The target is a histidine kinase/HSP90-like ATPase domain-containing protein from an unclassified Helicobacter.

Target sequence: MHSKIFNVSADFKSIDKLIKNLPVFSLTKHQDITLVLFEVLSNILEHAIFGNEKNEIFEGKIKKSLQKINLSFFHQSNKLEVIIHYRRIPYTKKSRCFFGGNGKKIIKYLCKNYSYGNIGKMAYEKISFCLK

Starting nanobody, numbered sequentially rather than by an antibody scheme: QVQLQESGGGLVQAGGSLRLSCAASGSFFIILPMGWYRQAPGKQRELVAAISRNGNTDYANSVKGRFTISRDNAANTVYLQMNSLKPEDTAVYYCNVATYSRGEPIKSYWGQGTQVTVSS

Co-folded model of the target and the binder:
Amino acid sequence: MHSKIFNVSADFKSIDKLIKNLPVFSLTKHQDITLVLFEVLSNILEHAIFGNEKNEIFEGKIKKSLQKINLSFFHQSNKLEVIIHYRRIPYTKKSRCFFGGNGKKIIKYLCKNYSYGNIGKMAYEKISFCLK
Amino acid sequence: QVQLQESGGGLVQAGGSLRLSCAASGSFFIILPMGWYRQAPGKQRELVAAISRNGNTDYANSVKGRFTISRDNAANTVYLQMNSLKPEDTAVYYCNVATYSRGEPIKSYWGQGTQVTVSS
């Protein structure tokens, strides 16, 4: 089992940088992996980290997230599992669906498995890919 | 299967301290978040503290400054240091951990609970 761990600042610029520099686990699946990861991470930022931060544009202060999003890649044979762990805001929407229609379709058709949960505000997600 | 072993509860005078421990064992790859919940008689179970795999923490407002959560990833153990205890901290305390195992959904597990009683 080979693993790689990334801690990425919770902003779109840092996510773009991660995706552009993502290790190639499979030449034929690289685009699928990057597409799924971008969709999942964008959803996390928009809905789980910044979604209901109404005071983010304080007069005289800028509320910022100092957290790092942890990504752990577990690669063995033709399987890649990606664990994403982060601190979320309190749950206030039922979009379960962190994903709109396109995001849901991307997850459903491009990766093998997807699951999530939390303990308190500490959220986790798992994405599984078949690399053949 | 993951087994949780909780320890450190008991009876203590107000102002005193206790240290709770919860060790996870069994078949898994890694432990993700770990945390403590508590339930007092007649009340709903509430989060006390949670800690991420990389050390980020969250605390209930009622315990901030008095309780400290920590984890030892090598020992798969979460700790709750409880200082300046008050009678309102009296509750059953439950350990909750989430684990990653290859090829399985991430699962969370609850301890059996340990009683903490703070007398005035």

All structures and binding effects here are model predictions, so experiments might show something different.

Q: Which way does predicted affinity move with the nanobody swaps P33S, D58W and N96F?

A: Sharply downward, so the starting design remains the template, the running best on which each round builds. Binder P33 nestles among target H85, I119, M122 and Y124, D58 forms salt bridges with target R87 and K121, and N96 touches target I119. The variant cannot be placed reliably. Lost charge pairing or added bulk could be responsible.

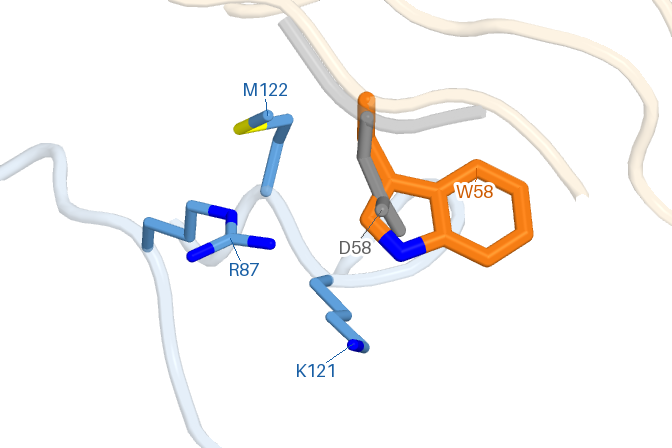
D58W laid onto the earlier pose, with the old side chain gray, the new one orange, and target R87, K121 and M122 blue. The close-ups each come from a single predicted structure, whose polar contacts are dashed; a bond that most other predictions lack is treated as absent in the text.

Q: Would the N54F variant be expected to bind better or worse than the template?

A: Better, and it becomes the template. In CDR2, N54 hydrogen-bonds to target N7, whereas F54 rests against target N70 and H85. An aromatic ring covering that surface probably offers more than a hydrogen bond that competes with water.

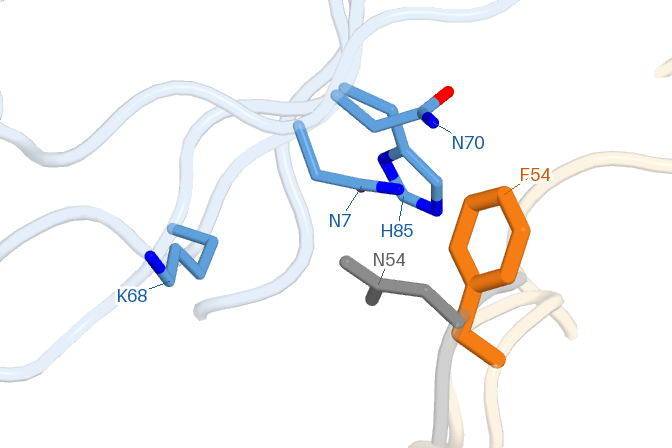
N54F with target N7, K68, N70 and H85.

Q: Is complex formation favoured or disfavoured by F29N, G35Y and R102T?

A: Strongly disfavoured in the model, so the template stays. Binder F29 lies against target M1 and F74, G35 grazes target I119, and R102 touches target M1 and hydrogen-bonds to Q76. No dependable structure emerges. Tyrosine may not fit where glycine sits, but this round cannot separate the swaps.

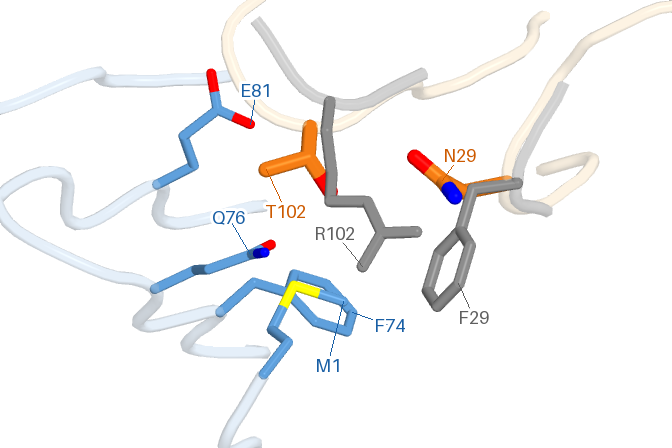
R102T and F29N laid onto the earlier pose, with target M1, F74, Q76 and E81.

Q: Does the S52N variant gain or lose affinity compared with the template?

A: It loses a great deal of predicted affinity and is set aside. S52 in CDR2 sits against target H85 and M122, while the variant has no convincing placement. The larger asparagine may be hard to accommodate among this template's neighbouring side chains.

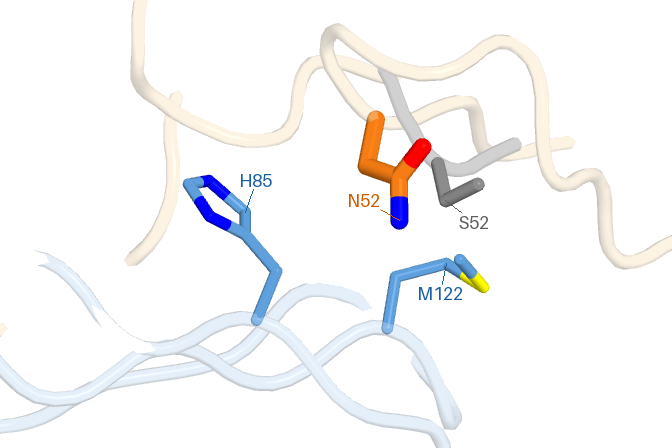
S52N with target H85 and M122.

Q: In which direction do F29V, P33G, E104A and S108D move affinity?

A: Far downward, by prediction, and none is kept. V29 loses touch with target M1 and F74, G33 only skims target I119 and Y124, and D108 gives up a faint contact with that tyrosine. A104 retains the backbone hydrogen bond to target K126, but binder R53 loses its own to target H85. Glycine may leave CDR1 too flexible, though nothing isolates that effect.

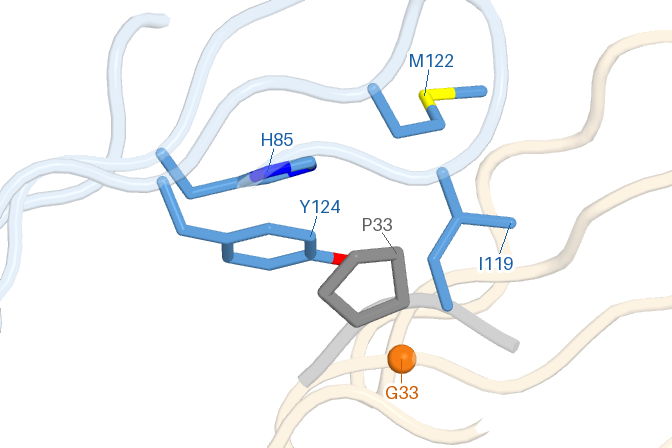
P33G with target H85, I119, M122 and Y124.

Q: Would a variant with L32W, R53A and D58A bind better or worse?

A: Far worse, the model predicts, so the template holds. L32 contacts target I83 and Y124, the R53 backbone bonds to target H85, and D58 hydrogen-bonds to the backbone of target K121. The variant's position is uncertain. Alanine cannot replace aspartate's side-chain bond, and tryptophan may crowd the leucine site.

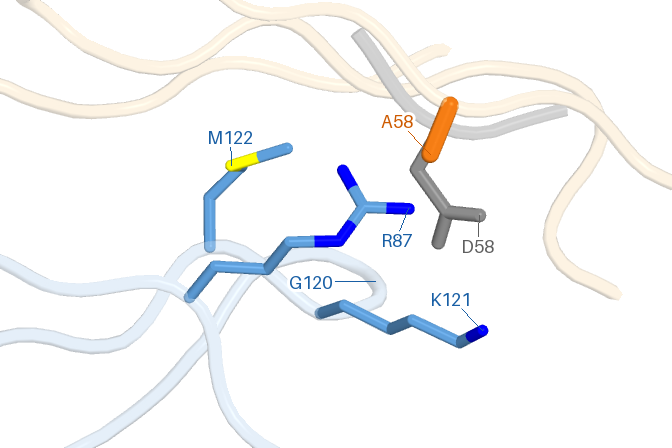
D58A laid onto the earlier pose, with target R87, G120, K121 and M122.

Q: Do D58Y, Y100I and S101W favour or disfavour the complex?

A: They heavily disfavour the modelled complex and are dropped. Y100 in CDR3 lies among target F74, I83 and K126 and hydrogen-bonds to target E81, which binder S101 just brushes. Isoleucine lacks both ring and hydroxyl, while D58Y removes a negative charge beside target K121. Either loss could matter, but there is no trustworthy new structure to check.

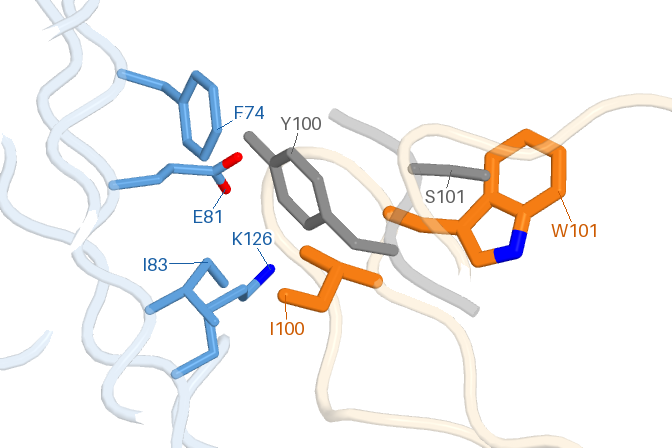
Y100I and S101W laid onto the earlier pose, with target F74, E81, I83 and K126.

Q: Is affinity gained or lost with I30F, P33A, S101R and G103F?

A: Predicted affinity is gained, and all four swaps enter the template. F103 keeps glycine's backbone bond to target E81 and adds contact with target K79, E81 and S128. F30 settles against target F74, which isoleucine hardly reaches. A33 still meets target I119 and Y124 but leaves H85 and M122, and binder R101 stays peripheral. Broader aromatic coverage plausibly helps, although no single swap can take the credit.

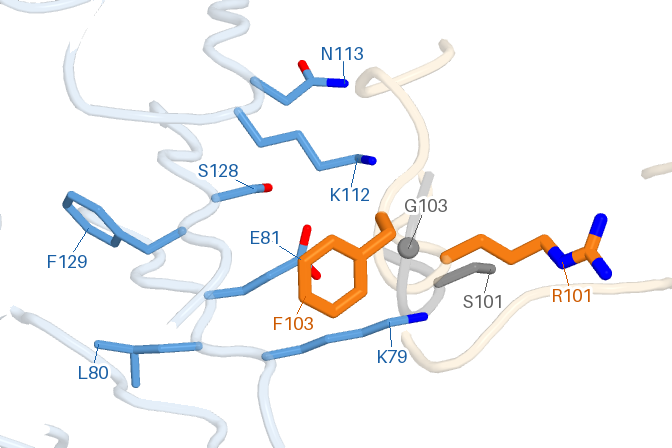
G103F and S101R with target residues including K79, E81 and S128.

Q: Where does affinity go with F29W, T57A and I106L?

A: Downward in the prediction, leaving the template unchanged. W29 keeps phenylalanine's partners, target M1 and F74, and L106 adds target Y116 to isoleucine's. However, position 57 loses its backbone bond to target R87, and binder D58 its bond to target K121. This hints at a shift around CDR2, since alanine could otherwise make the same backbone bond.

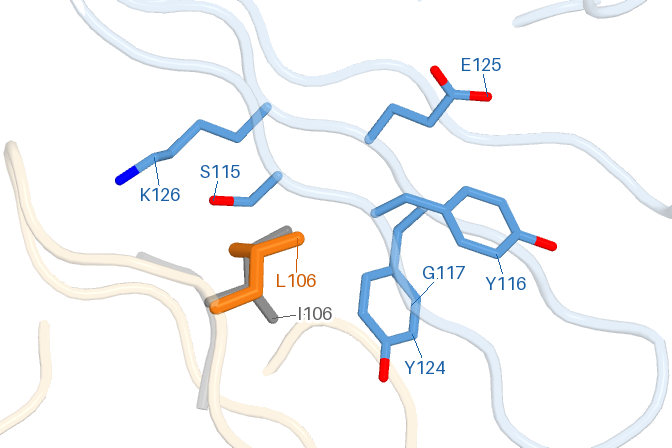
I106L with target residues including S115, Y116 and Y124.

Q: Would the variant with I106L alone bind better or worse than the template?

A: Worse, as computed, so isoleucine stays. I106 lies along target S115, Y124, E125 and K126, with a backbone bond to that serine. Leucine reaches target Y116 but loses the bond and the E125 contact. Both survive in the previous round, so their loss is not inevitable. Isoleucine's beta-branched shape may simply suit these target strands better.

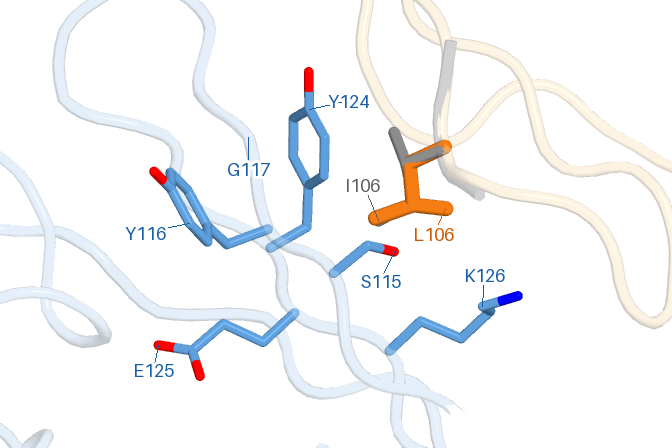
I106L with target S115, Y116, G117, Y124, E125 and K126.

Q: Is association favoured or disfavoured by R53F?

A: Greatly disfavoured in the model, and arginine is retained. R53 hydrogen-bonds to target S72 and leans on H85, whereas F53 merely grazes target Y124. Binder L32 and F54 also lose target H85, and T57 loses its bond to target R87. Arginine's long, polar-tipped side chain seems to help seat the surrounding loops.

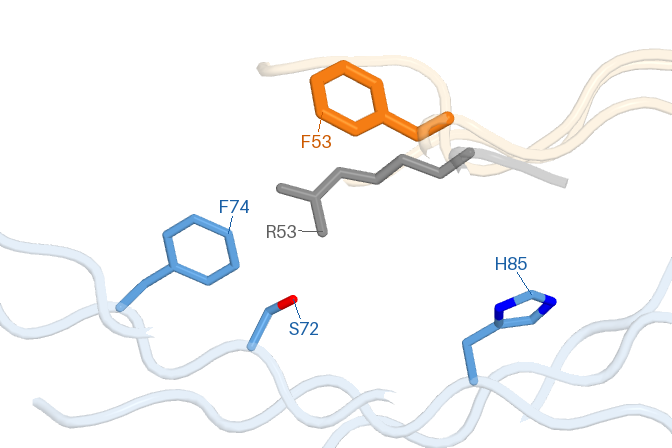
R53F with target S72, F74 and H85.

Q: Does the nanobody gain or lose affinity with F29V, F103G and I106L?

A: It loses predicted affinity, so the template stands. V29 lets go of target M1 and F74. G103 keeps its backbone bond to target E81 but has no ring to cover K79 and S128, while L106 still bonds to target S115 with less contact there. The missing ring is a plausible cause, alongside a leucine already unfavourable by itself.

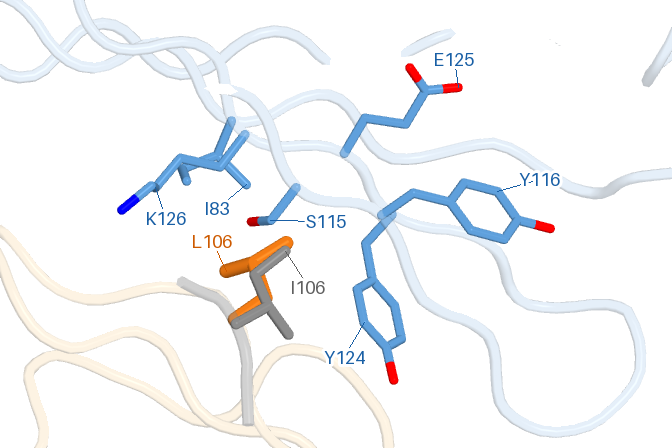
I106L with target residues including I83, S115 and Y124.

Q: Which way does affinity shift with A33P, F54N and F103G?

A: Steeply downward, as modelled, and the swaps are discarded. They restore starting residues where A33 meets target I119 and Y124, F54 meets target N70 and H85, and F103 meets target K79, E81 and S128. No reliable arrangement results. Removing two rings probably hurts, but the starting design docks without them, so contacts do not explain everything.

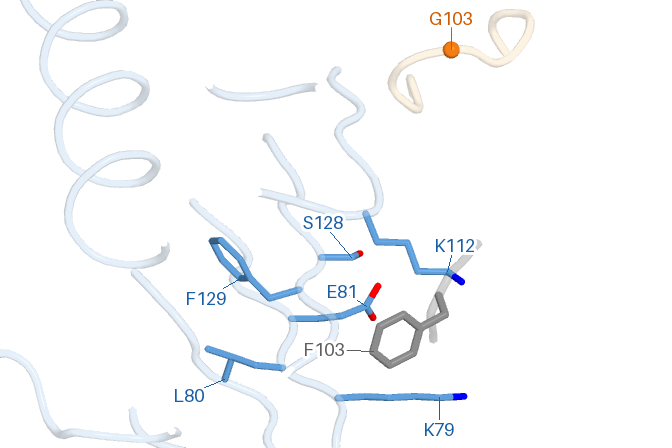
F103G laid onto the earlier pose, with target residues including K79, E81 and S128.

Q: Would a variant carrying F29V, S52N and R102S bind the target better or worse than the template?

A: Better, by prediction, and this becomes the template. V29 gives up target M1 and F74, while N52 preserves contact with target M122. S102 trades arginine's contacts with target M1 and Q76 for a hydrogen bond to E81. Binder R53 gains a bond to target H85, and R101 a backbone bond to target K126. Since S52N alone is harmful earlier, context appears to matter. Perhaps the smaller A33 leaves room, or the accompanying swaps compensate.

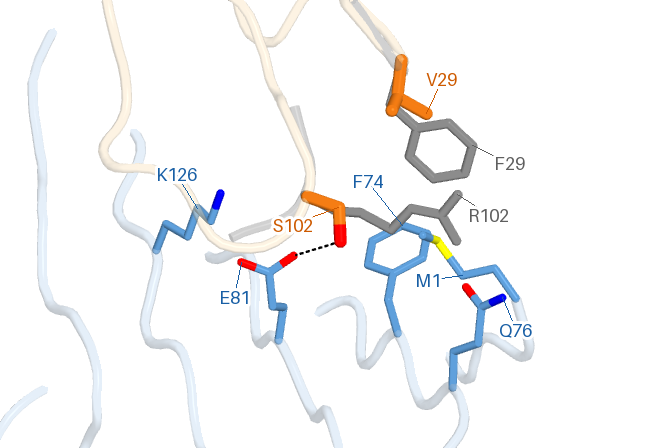
R102S and F29V with target M1, F74, Q76, E81 and K126.

Q: Is the complex favoured or disfavoured by A33P, F54N, F103G and I106P?

A: Strongly disfavoured in the prediction, with no credible binding geometry, so nothing carries forward. The first three swaps repeat an unfavourable combination, and the F103 ring now also reaches target K112, F129 and C130. Proline at 106 lacks a backbone NH and could disrupt the bond to target S115.

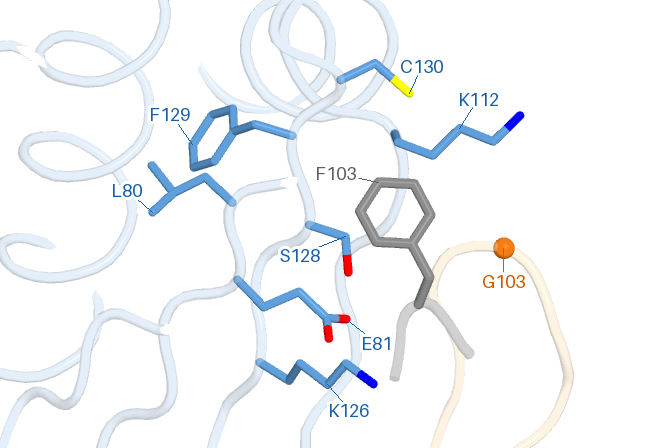
F103G laid onto the earlier pose, with target residues including E81, K112, F129 and C130.

Q: Does a variant with A33W, N52Y and F54T gain or lose affinity?

A: It suffers a large predicted loss, and the template remains. A33 faces target I119 and Y124, N52 faces target M122, and F54 covers target N70 and H85. Two bulky rings may overfill the first sites while threonine underfills the last, but the variant's placement is too uncertain to tell.

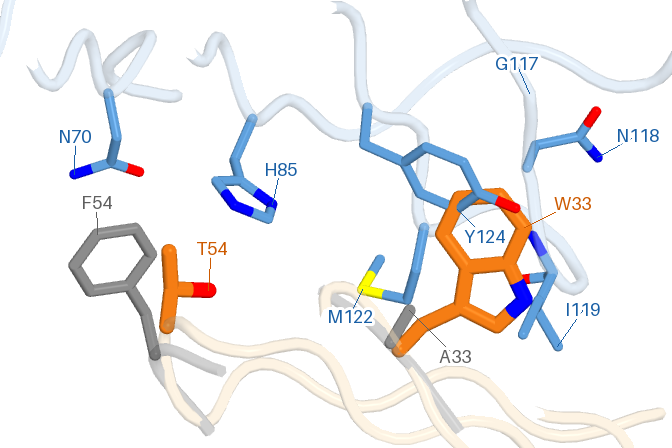
A33W and F54T laid onto the earlier pose, with target residues including N70, H85, I119 and Y124.

The best design overall carries F29V, I30F, P33A, S52N, N54F, S101R, R102S and G103F. Its interface is confidently modelled, and it is predicted to bind far better than the start.

Final sequence: QVQLQESGGGLVQAGGSLRLSCAASGSFVFILAMGWYRQAPGKQRELVAAINRFGNTDYANSVKGRFTISRDNAANTVYLQMNSLKPEDTAVYYCNVATYRSFEPIKSYWGQGTQVTVSS

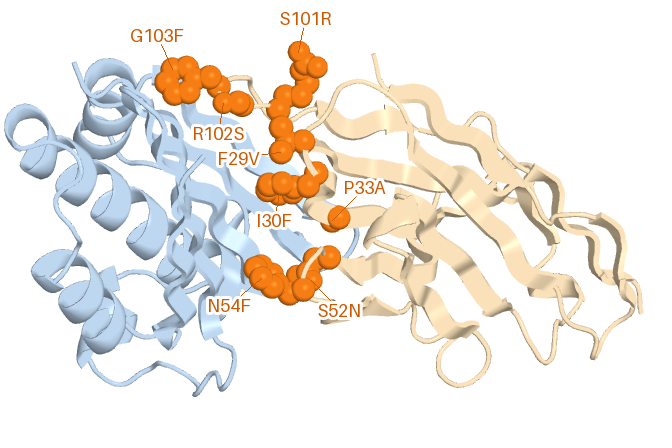
The final complex, with the target pale blue, the nanobody pale orange and side chains that differ from the start as orange spheres.

The predictions favour a binder that covers this target's strands with nonpolar side chains, held in place by hydrogen bonds. Single swaps give the clearest preferences: aromatic F54 against target N70 and H85, long polar R53 at target S72 and H85, and beta-branched I106 beside target S115 and Y124.

Grouped swaps suggest, less firmly, aromatic Y100 and F103 and small polar S102 around target E81, F30 on target F74, small A33 against target I119 and Y124, and acidic D58 beside target R87 and K121. Position 29 need not be aromatic, and asparagine at 52 depends on context. The predictions argue against R53F and I106L, and against combinations that strip the rings from 54, 100 or 103, remove the charge at 58, or put bulky residues at 33 and 52.